# Nanobody substitutions against Sle1_026

The target was the Sle1_026 protein from Streptomyces.

Target sequence: MANAPTRPPTYRSGRRPPKGHRRVPRPMRDRLLTAAQRLDEAGFPDSAADVRAVAAPGGWTMLRAKDTAEKSSGTNLPLTIDRDLRDALKEKADEFGVTLGSVVADGFRKVVAGEWLPPKLARSSTANKVVLNVRVDDDLRKQVDAIKDRLTREAGYRVTQSSIAIAWMAEDLGVDVATVDTEPAE

Starting nanobody, numbered sequentially rather than by an antibody scheme: QVQLVESGGGLVQTGDSLRLSCAASGRTFRDYDMGWFRQAPGKERELVAAIRRFSGRTYYADFAKGRFTISRDNAKNMLYLRMSSLKPEDTAVYYCAAQSGTRMIRSPEDVDYWGQGTQVTVSS

Predicted complex (target, then binder):
């Protein structure tokens, strides 16, 4: 028995498949795979990979399970913010093709690394507040909590995961917010 | 304030690649959003690409997506634009741009400081 496979991985070059299967239907899967090849040829490999994953048997179910597993690594962080600010942040996130959770995670990494200090945001009316839920990796949230007292001293106001998240989303996504000057505690 | 000096322009052929550089001097470079604009003869100055100061998030004009890459090196106070698959319609003067305010760089009105420009000419 051969100990090593000798078959080439994929019979896929420039050659068209033989037209010997007249009875083989062209299911939606075949059309999706053709679309994926065209996406590769046009220089969109991530999109091509997504289409191929959906086209695979059970692919939609597997793709959703993968999304859920990746998202389940974080926990819900509820943010009470102004409705207009929430709407602006969502619009900017859509424009950049990012999730607000991923933006918040980047901000948490910045403060943990000592590369950014959140400014204090000015108060707004509670009558216009809504809840925005984001998911952020638990380990990263714990790292922020571990430095919260130092951040509060340096920032000159009580710093929380919520205040970091809101200030960073506004900064990174380019949404204007009013801030208040503060001085570090010594 | 900040002074910006572009370099790396020149005459290239269709399909070539070229890297533009912008040296910044003066105030702290890391506190500026940076961008590249271009102006072809008879046309208005238009955004090519921009990069945010803290996140490093980049965004591009439609014509630049997939062909151009903006990057910054805060340690060297340098902004770069790598241009690949150049076409004759990319012929323009390319300007380095900086902005320290809260708004994103999208149009010339958003820019606080300009470089002198560097000519890029793409022949057939």
């Amino acid at each position: 028995m051969a100990n090593a496979p000798t078959r080439p991985p994929t019979y896929r070059s420039g050659r068209r498949p033989p037209k010997g299967h007249r009875r083989v239907p062209r299911p939606m899967r075949d059309r999706l795979l053709t679309a994926a090849q065209r996406l590769d040829e046009a220089g969109f490999p991530d999109s091509a990979a997504d289409v191929r994953a959906v086209a695979a048997p059970g692919g939609w179910t597997m793709l959703r399970a993968k999304d859920t597993a990746e998202k389940s690594s974080g926990t819900n962080l509820p943010l009470t913010i102004d409705r207009d600010l929430r709407d602006a942040l969502k619009e900017k996130a859509d424009e950049f093709g990012v999730t607000l959770g991923s933006v918040v995670a980047d901000g948490f990494r910045k403060v943990v690394a000592g590369e950014w200090l959140p400014p204090k945001l000015a108060r707004s009316s509670t009558a216009n507040k809504v809840v925005l839920n984001v998911r952020v990796d638990d380990d990263l949230r714990k790292q922020v909590d571990a430095i919260k007292d130092r951040l509060t001293r340096e920032a000159g106001y009580r710093v929380t995961q919520s205040s970091i998240a809101i200030a960073w989303m506004a900064e990174d996504l380019g949404v204007d917010v009013a801030t208040v000057d503060t001085e570090p505690a010594e | 304030q900040v002074q910006l000096v572009e370099s790396g322009g020149g005459l290239v052929q269709t399909g070539d690649s070229l890297r533009l550089s912008c040296a910044a001097s003066g105030r702290t470079f890391r506190d500026y959003d940076m961008g590249w604009f271009r102006q072809a003869p008879g046309k208005e100055r238009e955004l090519v690409a921009a990069i945010r100061r803290f996140s490093g998030r980049t965004y591009y004009a439609d014509f630049a997506k997939g062909r151009f890459t903006i990057s910054r090196d805060n340690a060297k106070n340098m902004l770069y634009l790598r241009m690949s698959s150049l076409k004759p319609e990319d012929t323009a003067v390319y300007y380095c741009a900086a902005q320290s305010g809260t708004r994103m760089i999208r149009s010339p009105e958003d820019v606080d400081y300009w470089g002198q420009g560097t000519q890029v000419t793409v022949s057939s």

All structures and outcomes here were computed, and none was tested at the bench.

## Mutant 1: R to K at position 30, R to Y at position 52, R to P at position 57

With these substitutions, predicted binding weakened sharply, and the starting design remained the current lead. The mutant could not be placed reliably on the target. In the binder's CDR2, R52 had hydrogen-bonded to the backbone of target E171, while R57 had rested against target F96 and formed a salt bridge with D172. Binder R30 in CDR1 had made no lasting contact. Removing arginines from an acidic patch was a plausible cause, though proline could also have distorted the loop.

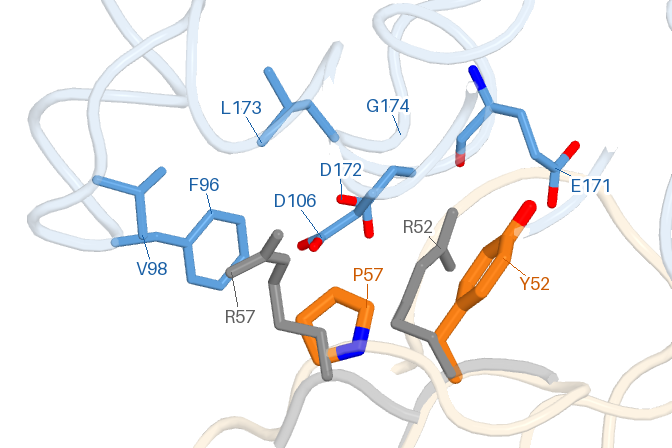
R to P at position 57 and R to Y at position 52 are overlaid on the earlier pose, with old side chains gray, new ones orange and target residues, including F96, E171 and D172, blue. In every panel, a dashed line is a polar contact in that particular model; the text goes by what most predictions agree on, which may be fewer bonds.

## Mutant 2: M to D at position 104

Computationally, the binder carrying D104 bound more favorably than the current lead and replaced it. Methionine at this CDR3 position had lain against target F96 and G174. Aspartate gave up F96, stayed against G174, and added a salt bridge with target K92 and a backbone-to-backbone hydrogen bond with G174. Elsewhere, binder R53 paired with target E171, and binder T102 settled against target V177, hydrogen-bonding to its backbone. A short polar residue appeared to suit this spot beside a lysine and accessible backbone.

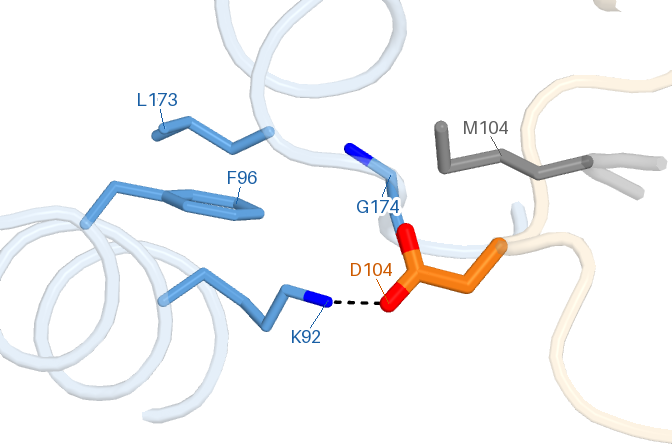
M to D at position 104 is shown with target K92, F96, L173 and G174.

## Mutant 3: D to N at position 31, S to R at position 100, D to S at position 104

Adding these substitutions was predicted to make binding much weaker, so they were dropped. Binder S104 only grazed target L173 and G174, lacking the aspartate's salt bridge and backbone hydrogen bond. Binder positions 31 and 100 made no stable contact before or after. Packing of binder Y59 on target F96 and binder T102 on target V177 disappeared, as did the salt bridge from binder R106 to target E95. A loosened CDR3 could explain the result, but no substitution was tested alone.

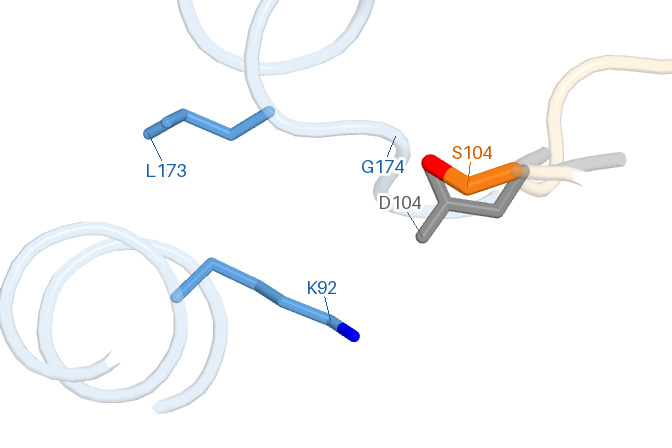
D to S at position 104 is shown with target K92, L173 and G174.

## Mutant 4: T to A at position 102, D to G at position 104, D to E at position 112

With these CDR3 substitutions, modelled binding fell steeply, and the current lead stood. Binder T102 had hydrogen-bonded to the backbone of target V175 and V177. Alanine, which has no hydroxyl, merely brushed target E171, G174 and D176. Binder G104 lost the aspartate's hold on target K92 and G174, while position 112 stayed out of contact. The losses at 102 and 104 were the likely causes, though their shares could not be separated.

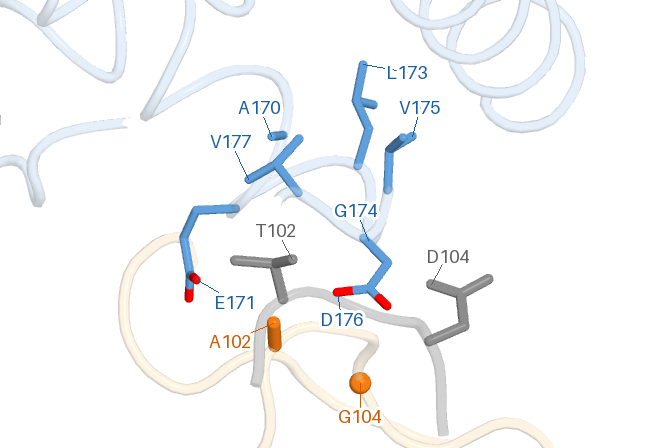
T to A at position 102 and D to G at position 104 are shown with target residues including G174, V175 and V177.

## Mutant 5: I to L at position 105

In the prediction, the binder carrying L105 bound comparably to the current lead and was not kept. Neither side chain at this CDR3 position engaged the target steadily, consistent with a tolerated swap between similar hydrophobic residues. Binder T102 and D104 stopped packing against target V177 and G174, respectively, and D104 came near the like charge of target E95, with no clear net cost.

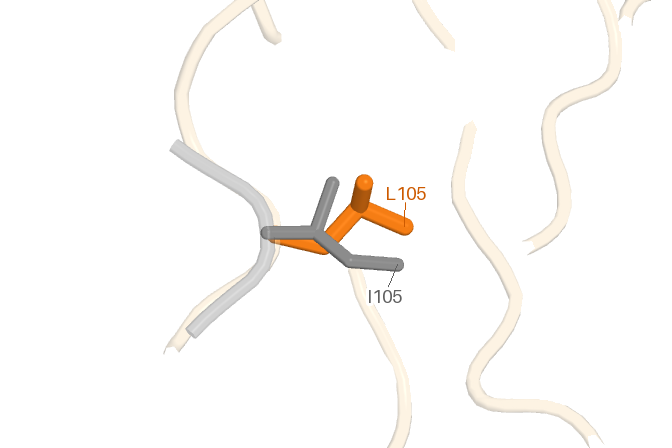
I to L at position 105 is shown, with no target residue near enough to draw.

## Mutant 6: F to Y at position 54, D to M at position 104, I to M at position 105

Adding this set was expected to weaken binding, and the current lead was retained. In CDR2, binder Y54 reproduced the phenylalanine's packing against target W116, W168 and E171 and its backbone hydrogen bond to K110. Binder M104 returned to target F96 at the expense of the K92 salt bridge, and binder M105 made no persistent contact. The pose shifted, with binder Y59 leaving target F96 and binder T102 leaving target V177. Reversing the gain of mutant 2 was the simplest explanation.

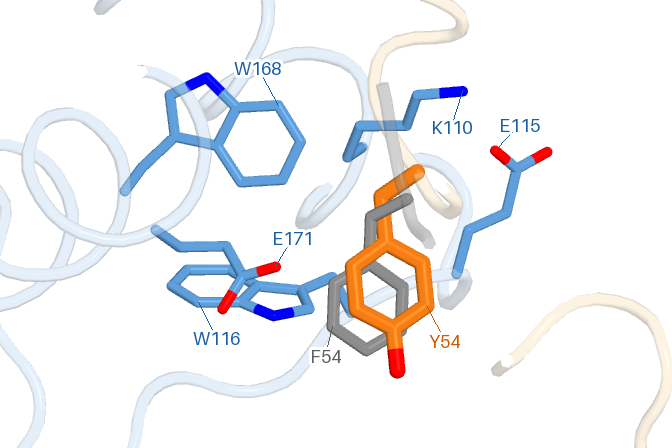
F to Y at position 54 is shown with target K110, E115, W116, W168 and E171.

## Mutant 7: F to Y at position 54, S to R at position 100, I to L at position 105

With these substitutions, predicted binding improved, and all three entered the current lead. Binder Y54 kept the phenylalanine's contacts, while R100 and L105, like their predecessors, had no steady partner. Binder R30 gained a hydrogen bond to the backbone of target E115. However, binder T102 released target V177, and binder D104 lost its backbone bond with target G174 and approached E95. These contacts did not readily explain the gain, although extra positive charge may have suited such an acidic site.

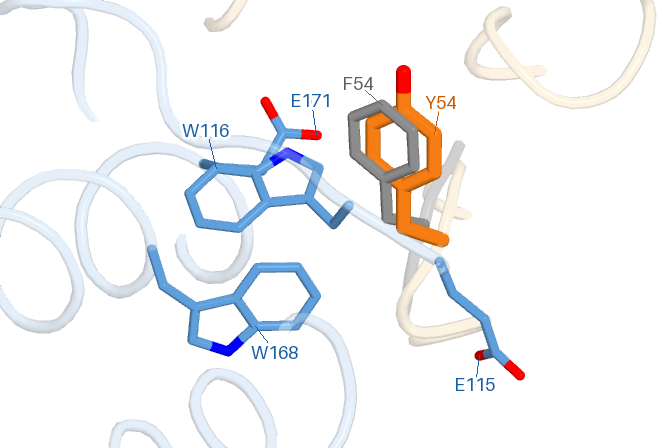
F to Y at position 54 is shown with target E115, W116, W168 and E171.

## Mutant 8: D to N at position 31, D to S at position 33, D to S at position 104

Computationally, the binder carrying these substitutions compared favorably with the current lead and took its place. In CDR1, S33 removed a negative charge that had sat near target E171, and N31 gained packing against target P184. Binder S104 traded the salt bridge with target K92 for a hydrogen bond, escaped the like charge of E95, and hydrogen-bonded to the G174 backbone. Binder R52 gained a salt bridge with target E171, and binder Q1 and T28 reached target E186.

Less repulsion from the acidic surface was a reasonable reading. Binder N31, R100 and S104 had fared badly together in mutant 3, so their value apparently depended on what now accompanied them: S33, Y54 and L105.

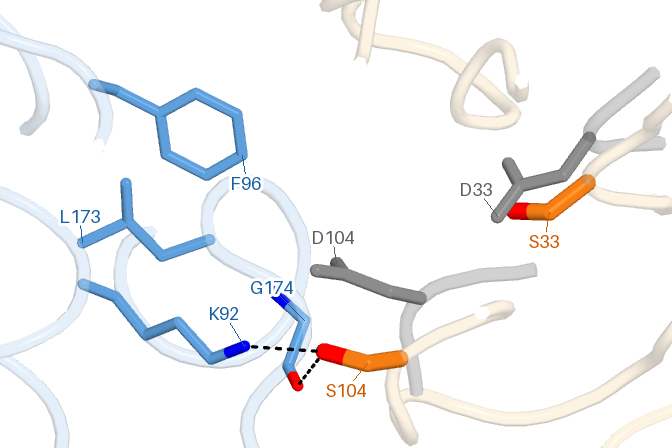
D to S at position 104 and D to S at position 33 are shown with target K92, F96, L173 and G174.

## Mutant 9: R to K at position 30, R to Y at position 52, T to Q at position 102

Adding these substitutions was predicted to leave binding far weaker, and they were discarded. No dependable pose emerged. In the current lead, binder R30 bonded to the backbone of target E115, binder R52 held both the backbone and the carboxylate of target E171, and binder T102 bonded to the backbone of target V175 and V177. Tyrosine could not supply the arginine's charge, and glutamine may have been too long. Mutant 1 had also carried K30 and Y52, casting suspicion on that pair without isolating either.

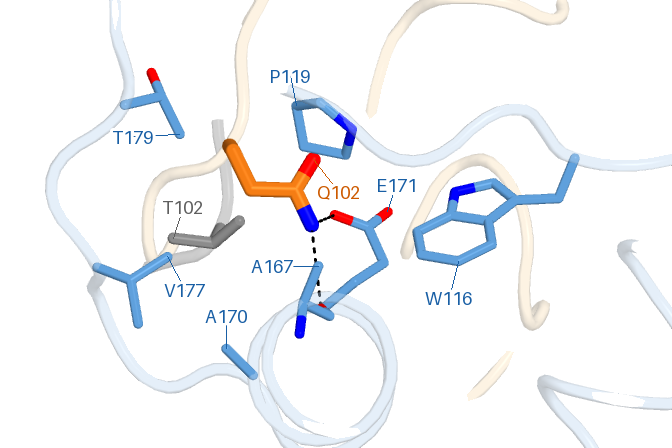
T to Q at position 102 is shown with target residues including A170, E171 and V177.

## Mutant 10: T to V at position 28, Y to E at position 32, R to N at position 57

With this combination, computed binding weakened greatly, leaving the current lead unchanged. The mutant's placement was uncertain. Binder T28 had packed against target E186, which binder Y32 lightly touched, so glutamate at 32 may have introduced repulsion. Binder R57 had stretched across target F96 and L173 while pairing with D172, a double role that a short, neutral asparagine was unlikely to fill.

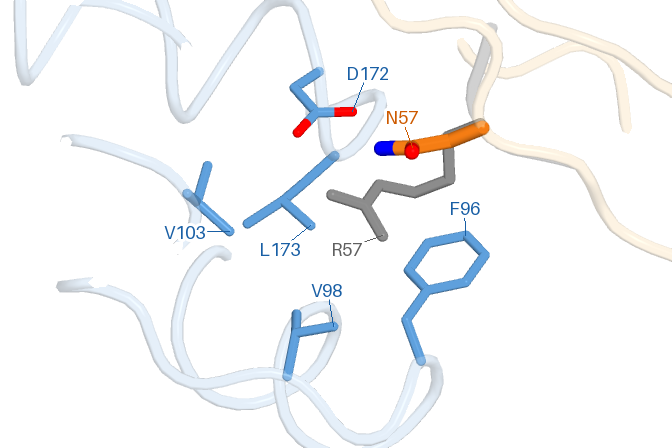
R to N at position 57 is overlaid on the earlier pose, with target residues including F96, D172 and L173.

## Mutant 11: Y to G at position 59

As modelled, the binder carrying G59 bound less favorably than the current lead and was set aside. The CDR2 tyrosine had leaned on target F96, whereas glycine had no side chain to cover that ring. Contacts from binder Q1 to target E186 and binder N31 to target P184 also vanished, along with the hydrogen bond from binder T102 to target V177. This lone substitution suggested that the aromatic contact helped steady the wider interface.

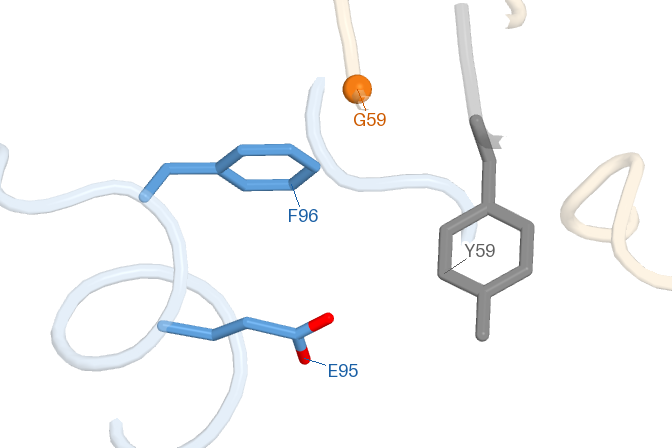
Y to G at position 59 is shown with target E95 and F96.

## Mutant 12: N to D at position 31, S to D at position 33, R to T at position 100

Adding these substitutions was expected to weaken binding severely, and none was carried forward. In the current lead, binder R100 formed salt bridges with target E183 and E186 and bonded to the backbone of P184, against which binder N31 packed. None of the new residues held a target contact. Binder Q1 and T28 lost target E186, and binder R53 stopped packing on target E171, although binder S104 gained a bond to the backbone of target L173. The more negative binder probably disengaged from the target's acidic tail.

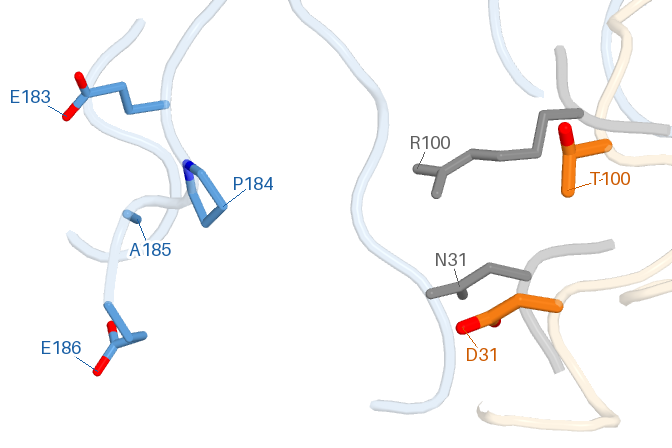
R to T at position 100 and N to D at position 31 are shown with target E183, P184, A185 and E186.

## Mutant 13: R to H at position 53

With histidine at binder position 53, predicted binding dropped sharply, and the current lead stayed. This CDR2 arginine had packed against target E171 and formed salt bridges with both E171 and E183, linking a helix to the tail. Its replacement alone left no trustworthy pose. Histidine, shorter and mostly uncharged, presumably could not bridge those carboxylates.

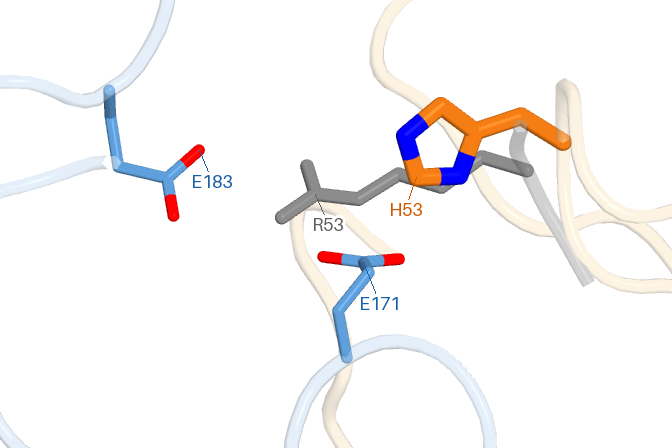
R to H at position 53 is overlaid on the earlier pose, with target E171 and E183.

## Mutant 14: R to F at position 30, R to E at position 52, Y to F at position 59

Computationally, the binder carrying this set bound far less favorably than the current lead and was rejected. It found no well-defined position on the target. Binder E52 would have put a negative charge where arginine had paired with target E171, and the ring of binder F30 could not hydrogen-bond to the backbone of target E115. Binder F59 kept a ring for target F96 and seemed the mildest change, but its own effect remained unknown.

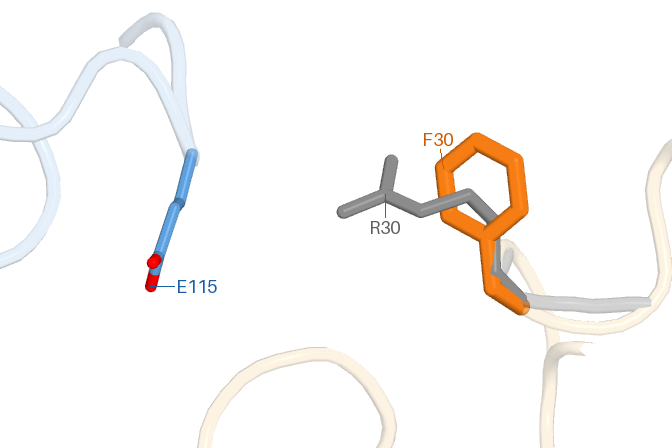
R to F at position 30 is overlaid on the earlier pose, with target E115.

## Mutant 15: Y to L at position 54, T to N at position 58, Y to A at position 59

Adding these CDR2 substitutions was predicted to make binding much weaker, and the current lead was kept. The resulting pose was too uncertain to interpret. Binder Y54 had packed against target W116, W168 and E171, and binder Y59 against target F96, which binder T58 only skimmed. Removing both aromatic rings likely stripped away much of the interface's hydrophobic contact.

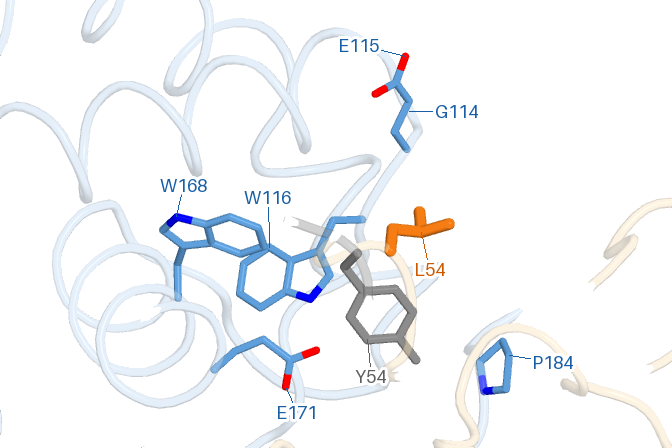
Y to L at position 54 is shown with target residues including W116, W168 and E171.

## The final design and what the predictions favored

Mutant 8 was the best design overall: QVQLVESGGGLVQTGDSLRLSCAASGRTFRNYSMGWFRQAPGKERELVAAIRRYSGRTYYADFAKGRFTISRDNAKNMLYLRMSSLKPEDTAVYYCAAQRGTRSLRSPEDVDYWGQGTQVTVSS

It had a confidently modelled interface and was predicted to bind far better than the start. It carried D to N at position 31, D to S at position 33, F to Y at position 54, S to R at position 100, M to S at position 104 and I to L at position 105.

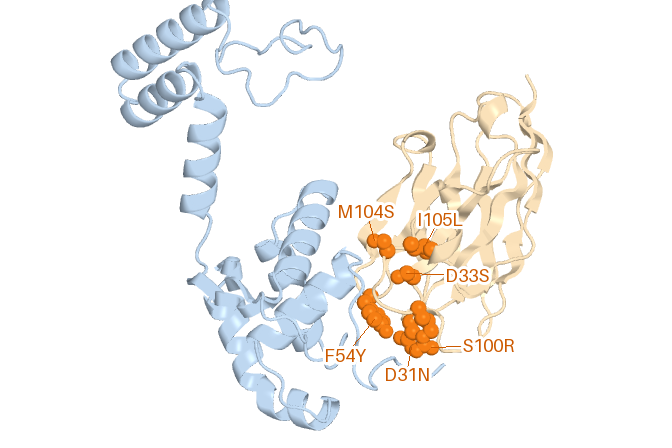
The final complex is shown with the target pale blue, the binder pale orange and side chains that differ from the start as orange spheres.

The predictions favored binder arginines facing the target's acids: R52 and R53 at E171, R57 at D172, and R100 at E183 and E186, with only R53 tested alone. They also favored aromatic binder residues, F or Y at 54 against target W116 and W168, and Y59 against target F96. Small polar residues suited the target backbone from G174 to V177, namely threonine at binder position 102 and, depending on context, aspartate or serine at 104, which also reached target K92. Binder position 105 accepted isoleucine or leucine. The changes to avoid, by these predictions, were replacing the CDR2 arginines, removing the aromatic rings, and placing acidic side chains in CDR1 near target E171 or the acidic tail.